# Side-chain swaps in a minibinder against a DUF6483 family protein

Let's begin with a phenylalanine. It sits in a loop near the end of our target, a DUF6483 family protein from Massilicoli timonensis, and adds an aromatic ring to a mostly helical binding site.

Here is the target: MIRNQDDWLTGQIDTIIKLLAQLYFQDSKAITCLDESEKRNLYQEAMALMEKQAYQQLNQLLLEKAETRSKETLKLALHIYDRFNRLSDEELEKGAFSHNRLYGAVQELEKIYTNFFF

And here is our starting minibinder, 70 residues long: SKMEYLETAFKENGLSPDRARLVYKIAEENLGPRYAGLFVLVVAKEVAKNDASDEELIKIAEEIIKKIKQ

Folding the sequences together gives this model.
Amino acid sequence: MIRNQDDWLTGQIDTIIKLLAQLYFQDSKAITCLDESEKRNLYQEAMALMEKQAYQQLNQLLLEKAETRSKETLKLALHIYDRFNRLSDEELEKGAFSHNRLYGAVQELEKIYTNFFF
Amino acid sequence: SKMEYLETAFKENGLSPDRARLVYKIAEENLGPRYAGLFVLVVAKEVAKNDASDEELIKIAEEIIKKIKQ
Repeated sequence: MIRNQDDWLTGQIDTIIKLLAQLYFQDSKAITCLDESEKRNLYQEAMALMEKQAYQQLNQLLLEKAETRSKETLKLALHIYDRFNRLSDEELEKGAFSHNRLYGAVQELEKIYTNFFF
Repeated sequence: SKMEYLETAFKENGLSPDRARLVYKIAEENLGPRYAGLFVLVVAKEVAKNDASDEELIKIAEEIIKKIKQ
């Protein structure tokens, strides 16, 4: 594998996601699969936006809901951002998004939930 | 200060606050300075013991780093 800016950025995003998952759920992989109880209301709205490839709109929804600082919202947001991180920039661009914006999003999520300024 | 915040997090989880610096250095060396603070918070939550030894903290920190880097 040849490292480049996209590989480095994808790795940074993955590290933040895993650290937040480890911090709040004591399991960096807890966000990979959601339970059926976690697949309600906000999840359904999120999946509808995902299906439309409305990636920036979905990002804004997640960050708005994250202001409540609930663990359920955090888990969903990390799950979705993990899925975004696996998409190419070409795919993310269909929804006015990118790995650069994703990096900003996970940093904002970190700020909301930890109050730790980087 | 950032280190005072991290030391407080250690104390609030029943750990010696001066050991936050030990974990911070491990995180700096293995994950880079960007993630060191967040990693200290992670370790504070993982350790169940008061006054964990340096060896125990190092082992726990290294195990978590492996999980993150998988």

Nothing here is measured in a lab: every structure and every outcome is a computed prediction.

That phenylalanine is the target's F116, and the binder's helix 1 rests against it. Binder helix 3 covers target L19 and L23 and reaches E110, while helix 4 meets target K18 and Q22. Each mutant is built from, and compared with, the best design so far, which we call the baseline.

## I68M

The model suggests that I68M lowers affinity for the target. In helix 4, isoleucine lies against target K18 and L19. Methionine keeps L19 and hydrogen-bonds to K18 through its backbone, but its flexible side chain may fit less snugly. We keep the starting design.

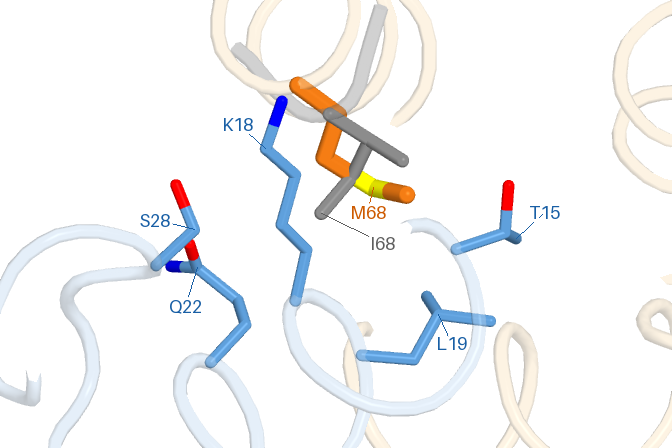
I68M near target K18 and L19, with the old side chain gray, the new one orange and target residues blue. These views use one predicted model apiece and draw its polar contacts as dashes; a bond that most other predictions lack is treated as absent in the text.

## V42I

Put simply, V42I is predicted to make the binder stick less tightly. This helix 3 position still touches target L19, Q22 and L23. Elsewhere, binder K2, Y5 and L6 all lose target F116, while binder L41 gains F117. Perhaps the extra methyl group shifts how the binder sits.

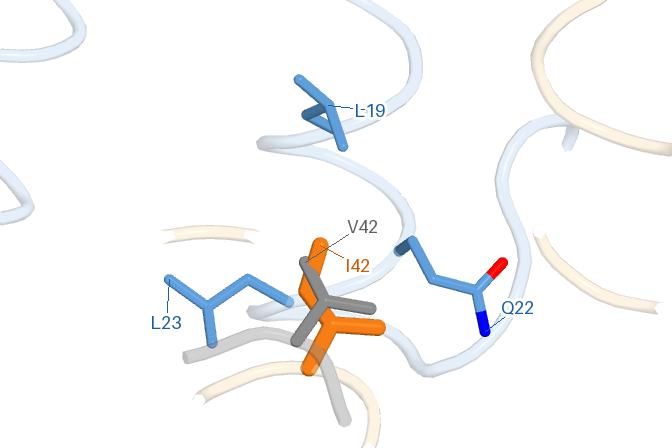
V42I beside target L19, Q22 and L23.

## L38R/F39Y

For L38R/F39Y, the predicted change in binding is a large decrease. In helix 3, L38 contacts target L19 and E110, and F39 only grazes L19. The mutant cannot be placed reliably. A charge beside a target leucine could be costly, but we cannot separate the swaps.

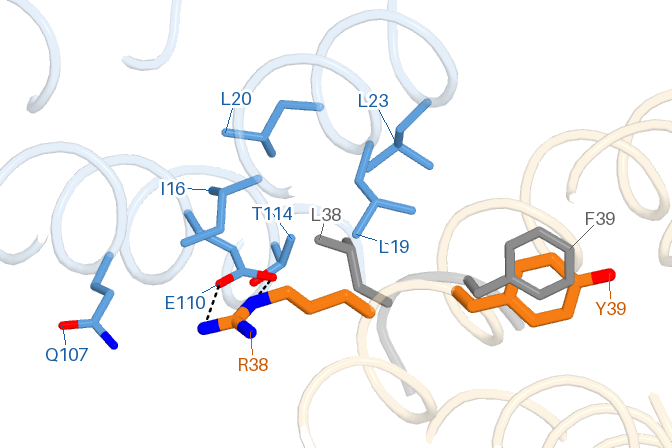
L38R/F39Y with target L19, L23 and E110.

## I64R

If the binder takes I64R, we expect its complex to form far less readily. The helix 4 isoleucine rests on target Q22. Arginine is longer and charged, but without a trustworthy bound structure, contacts cannot explain the loss.

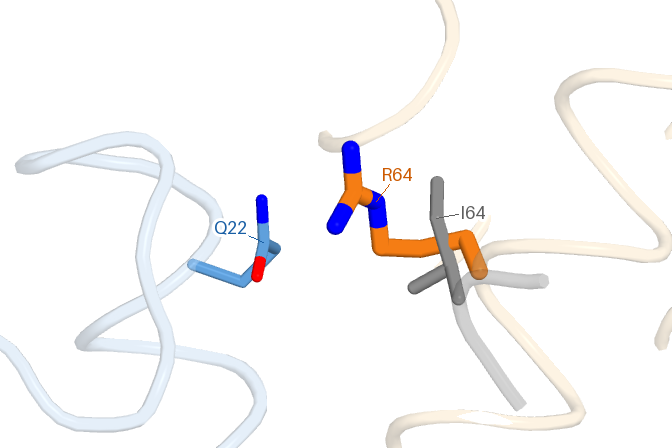
I64R next to target Q22.

## L6I/Y35N

The model suggests that L6I/Y35N leaves affinity about where it was. Binder position 6 keeps target F116. In helix 3, Y35 hydrogen-bonds to target Q12 and spans Q12, T15, I16 and L19, whereas asparagine reaches only T15. New contacts may compensate: binder F39 meets target L19, and binder K45 hydrogen-bonds to the backbone of target L23. The baseline stays.

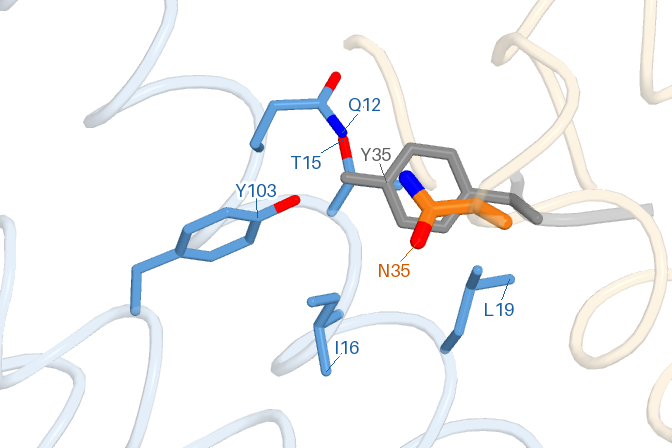
Y35N among target Q12, T15, I16 and L19.

## L41F

In short, L41F loosens the binder's predicted grip. The new ring in helix 3 keeps target L23 and adds F117, but binder K2 and L6 come off target F116. The added contact apparently fails to repay that loss.

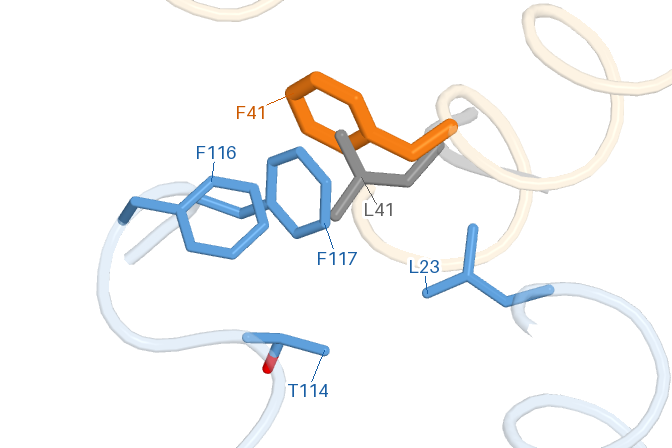
L41F with target L23, F116 and F117.

## L38H/I68L

The computed effect of L38H/I68L is a steep drop in binding. Both original side chains touch target L19, and the mutant's placement is uncertain. Polar histidine may suit that greasy surface poorly, though the reshaped side chain at binder position 68 could also contribute.

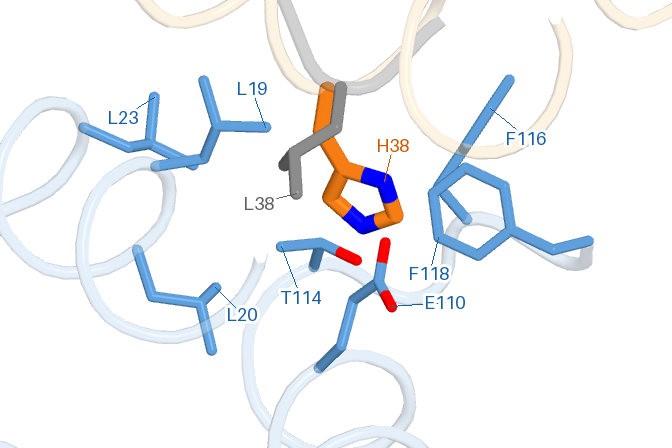
L38H, laid onto the earlier design's pose, near target L19 and E110.

## L38M

With L38M, the complex is expected to form about as readily as before. Methionine retains target L19 and E110 and also reaches L20 and F118, while binder V42 loses L19. A flexible hydrophobic chain seems acceptable here, but without a clear gain we keep leucine.

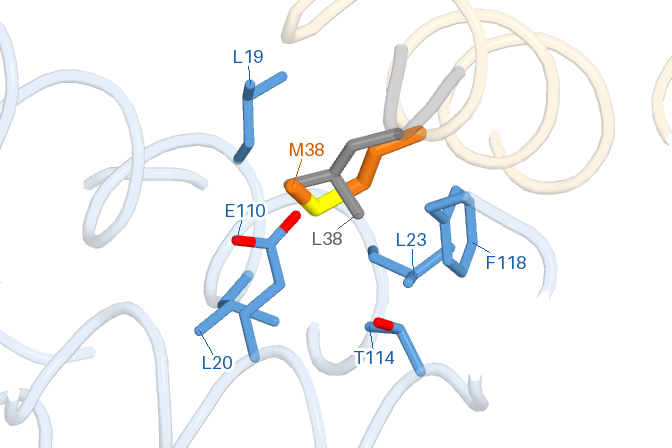
L38M amid target L19, L20, E110 and F118.

## Y5F/L38I

The model puts affinity much lower after Y5F/L38I. Without its hydroxyl, binder position 5 loses a hydrogen bond to the backbone of target T114, and its ring moves from F116 to F117 and F118. Binder position 38 trades target L19 for T114, and binder K2 and L6 also leave F116. Either swap could drive this rearrangement.

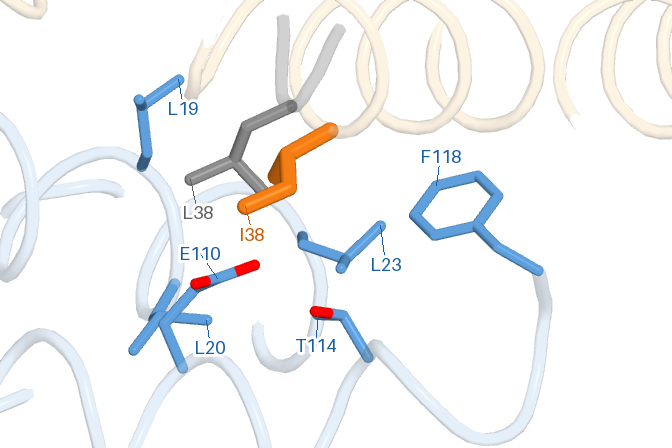
L38I with target L19, E110 and T114.

## L41I/I64M

Simply put, L41I/I64M is predicted to make the binder stick far less tightly. Binder L41 ordinarily meets target L23, and binder I64 meets target Q22. Both replacements remain hydrophobic, yet no dependable complex emerges, so the cause stays open.

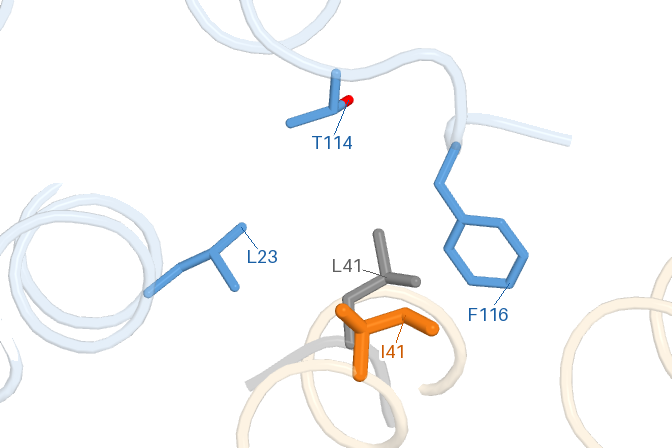
L41I near target L23, T114 and F116.

## I68V

For I68V, predicted binding goes down. Valine still touches target K18 and L19, but the binder's nearby I64 loses target Q22. Since methionine also falls short here, isoleucine's particular size and shape may help seat helix 4.

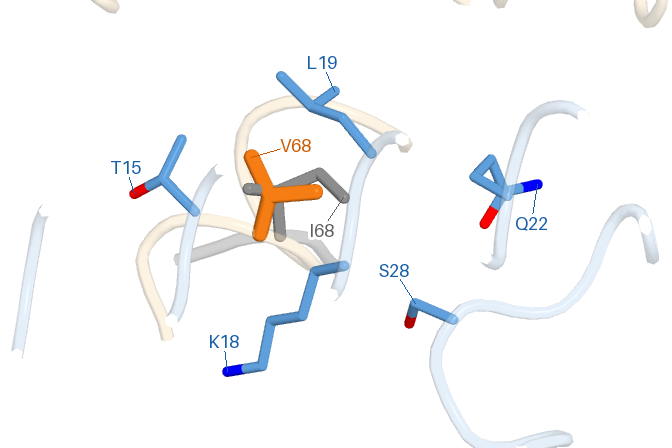
I68V alongside target K18, L19 and Q22.

## K45P

Give the binder K45P, and its complex is expected to form less readily. Lysine lies against target L23, while proline makes no lasting contact. Binder L41 gains target F116 and binder I68 gains T15, but proline lacks a backbone hydrogen-bond donor and may distort helix 3.

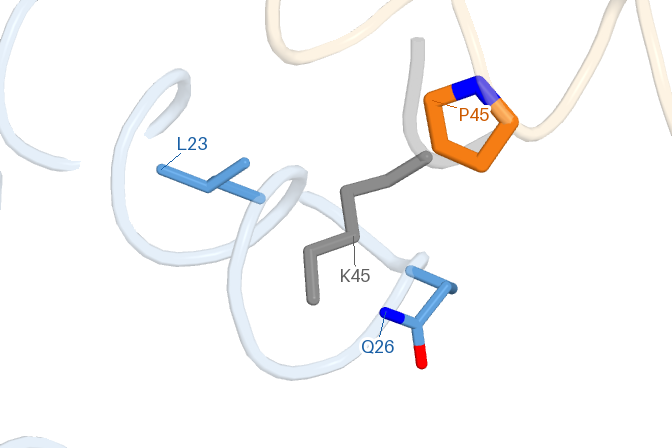
K45P beside target L23 and Q26.

## K2D/R34K

The model suggests that K2D/R34K leaves affinity far lower. Binder R34 forms a salt bridge with target E110; lysine, though still positive, loses it and merely brushes target Q12 and Y103. Meanwhile, binder positions 2, 5 and 6 all let go of target F116. Either loss could matter.

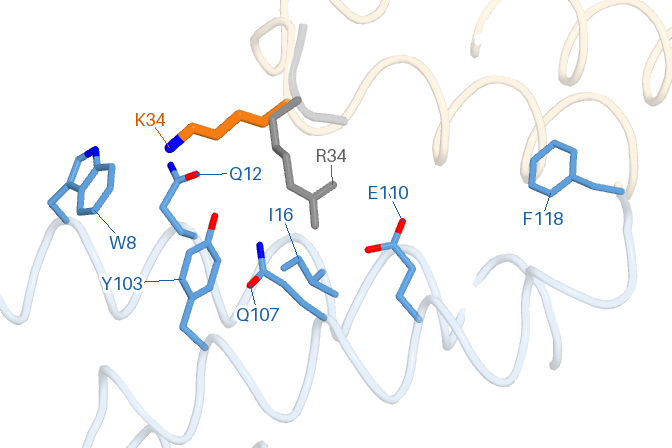
R34K with target Q12, Y103 and E110.

## L38R/I64V

In plain terms, L38R/I64V greatly weakens the predicted hold. Binder L38 normally touches target L19 and E110, and binder I64 touches Q22, but the mutant has no convincing bound arrangement. Arginine at 38 is again a suspect, although it comes with another swap each time.

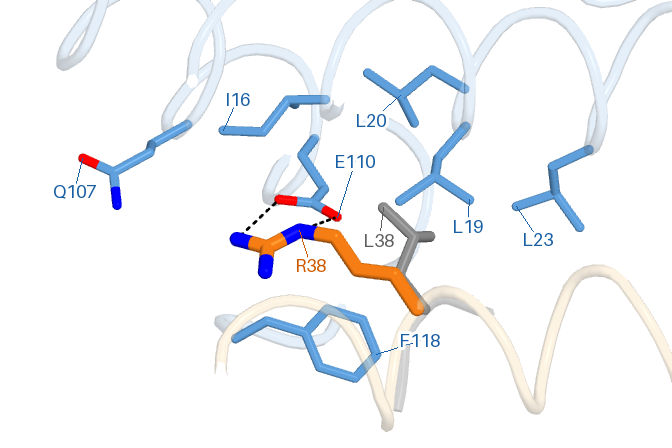
L38R near target L19, L23 and E110.

## K67D

The predicted change in binding for K67D is an increase. In helix 4, lysine only skims target K18, Q22 and S28, and aspartate only skims K18 and S28, so direct contacts explain little. Reversing the charge near the target's positive K18 may help. This mutant becomes our baseline.

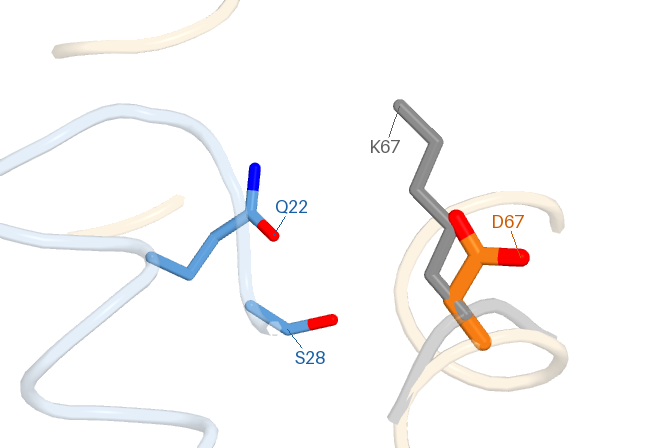
K67D near target Q22 and S28.

## Y35F/K45E

Add Y35F/K45E, and the complex is expected to form more readily. Phenylalanine gives up the hydrogen bond to target Q12 but still covers Q12, T15, I16 and L19. Binder K45 has only glancing contact with target L23 and Q26 in this baseline, whereas glutamate settles against L23. We cannot credit either swap alone, and both join K67D in the baseline.

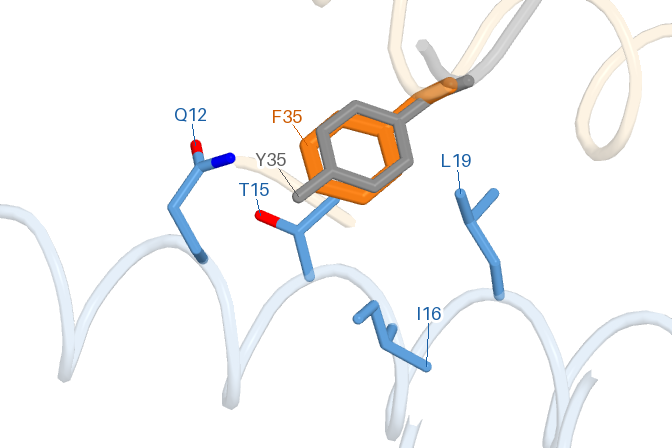
Y35F among target Q12, T15, I16 and L19.

## F10Y/I26V

According to the model, F10Y/I26V leaves affinity roughly unchanged. These positions, in helices 1 and 2, make no persistent target contact before or after. Binder K2 and L6 lose target F116, and binder E46 loses its hydrogen bond to target Q22, at no evident cost. We carry neither swap forward.

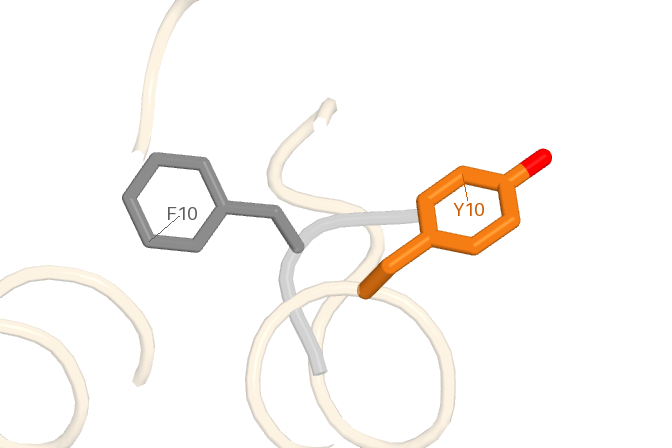
F10Y, with no target residue close enough to draw.

## G37K/E46R

Put simply, with G37K/E46R the binder is predicted to stick much as before. In helix 3, position 37 goes from grazing target F116 to grazing F118. Arginine, like glutamate, touches target Q26 and hydrogen-bonds to Q22, and it adds a bond to Q22's backbone. Binder K2, L6 and L41 lose F116, possibly offsetting the gains. The baseline stands.

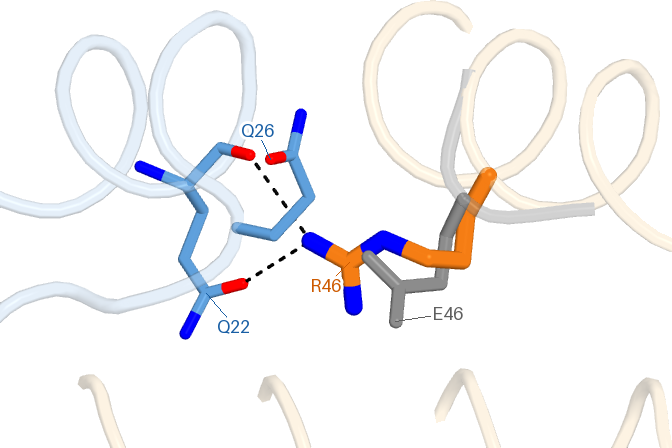
E46R beside target Q22 and Q26.

## K67D with Y35F/K45E

Our best design overall carries Y35F/K45E/K67D. It is predicted to bind better than the start, with a confidently modelled interface.

Here is its sequence: SKMEYLETAFKENGLSPDRARLVYKIAEENLGPRFAGLFVLVVAEEVAKNDASDEELIKIAEEIIKDIKQ

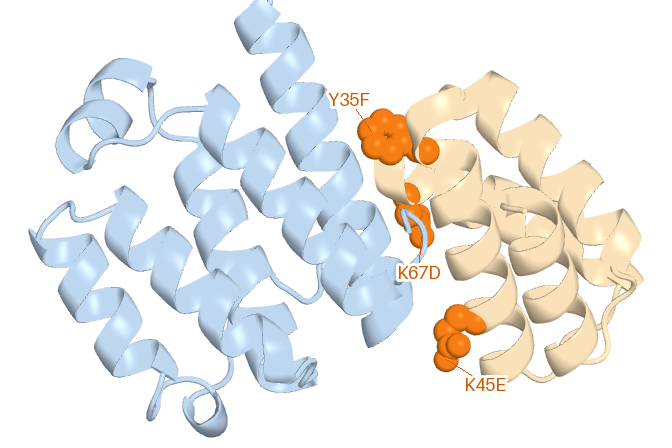
The final complex, with the target pale blue, the binder pale orange and the Y35F/K45E/K67D side chains as orange spheres.

So what does this target want? The predictions favor closely fitted hydrophobic side chains around its L19 and L23: on the binder, leucine or methionine at 38, leucine at 41, valine at 42 and isoleucine at 68, with I64 against target Q22. They favor phenylalanine at binder position 35 together with glutamate at 45, and aspartate at 67 near target K18.

They also favor keeping binder R34 paired with target E110, and helix 1 against target F116, where we began. Every mutant in which binder Y5 is seen to leave that ring fares worse, although K2 and L6 can sometimes leave without penalty.

The predictions argue against proline at binder position 45, arginine at 64 and, less certainly, polar or charged residues at 38. Even conservative swaps deserve caution, since one carbon more at 42, or one fewer at 68, weakens predicted binding.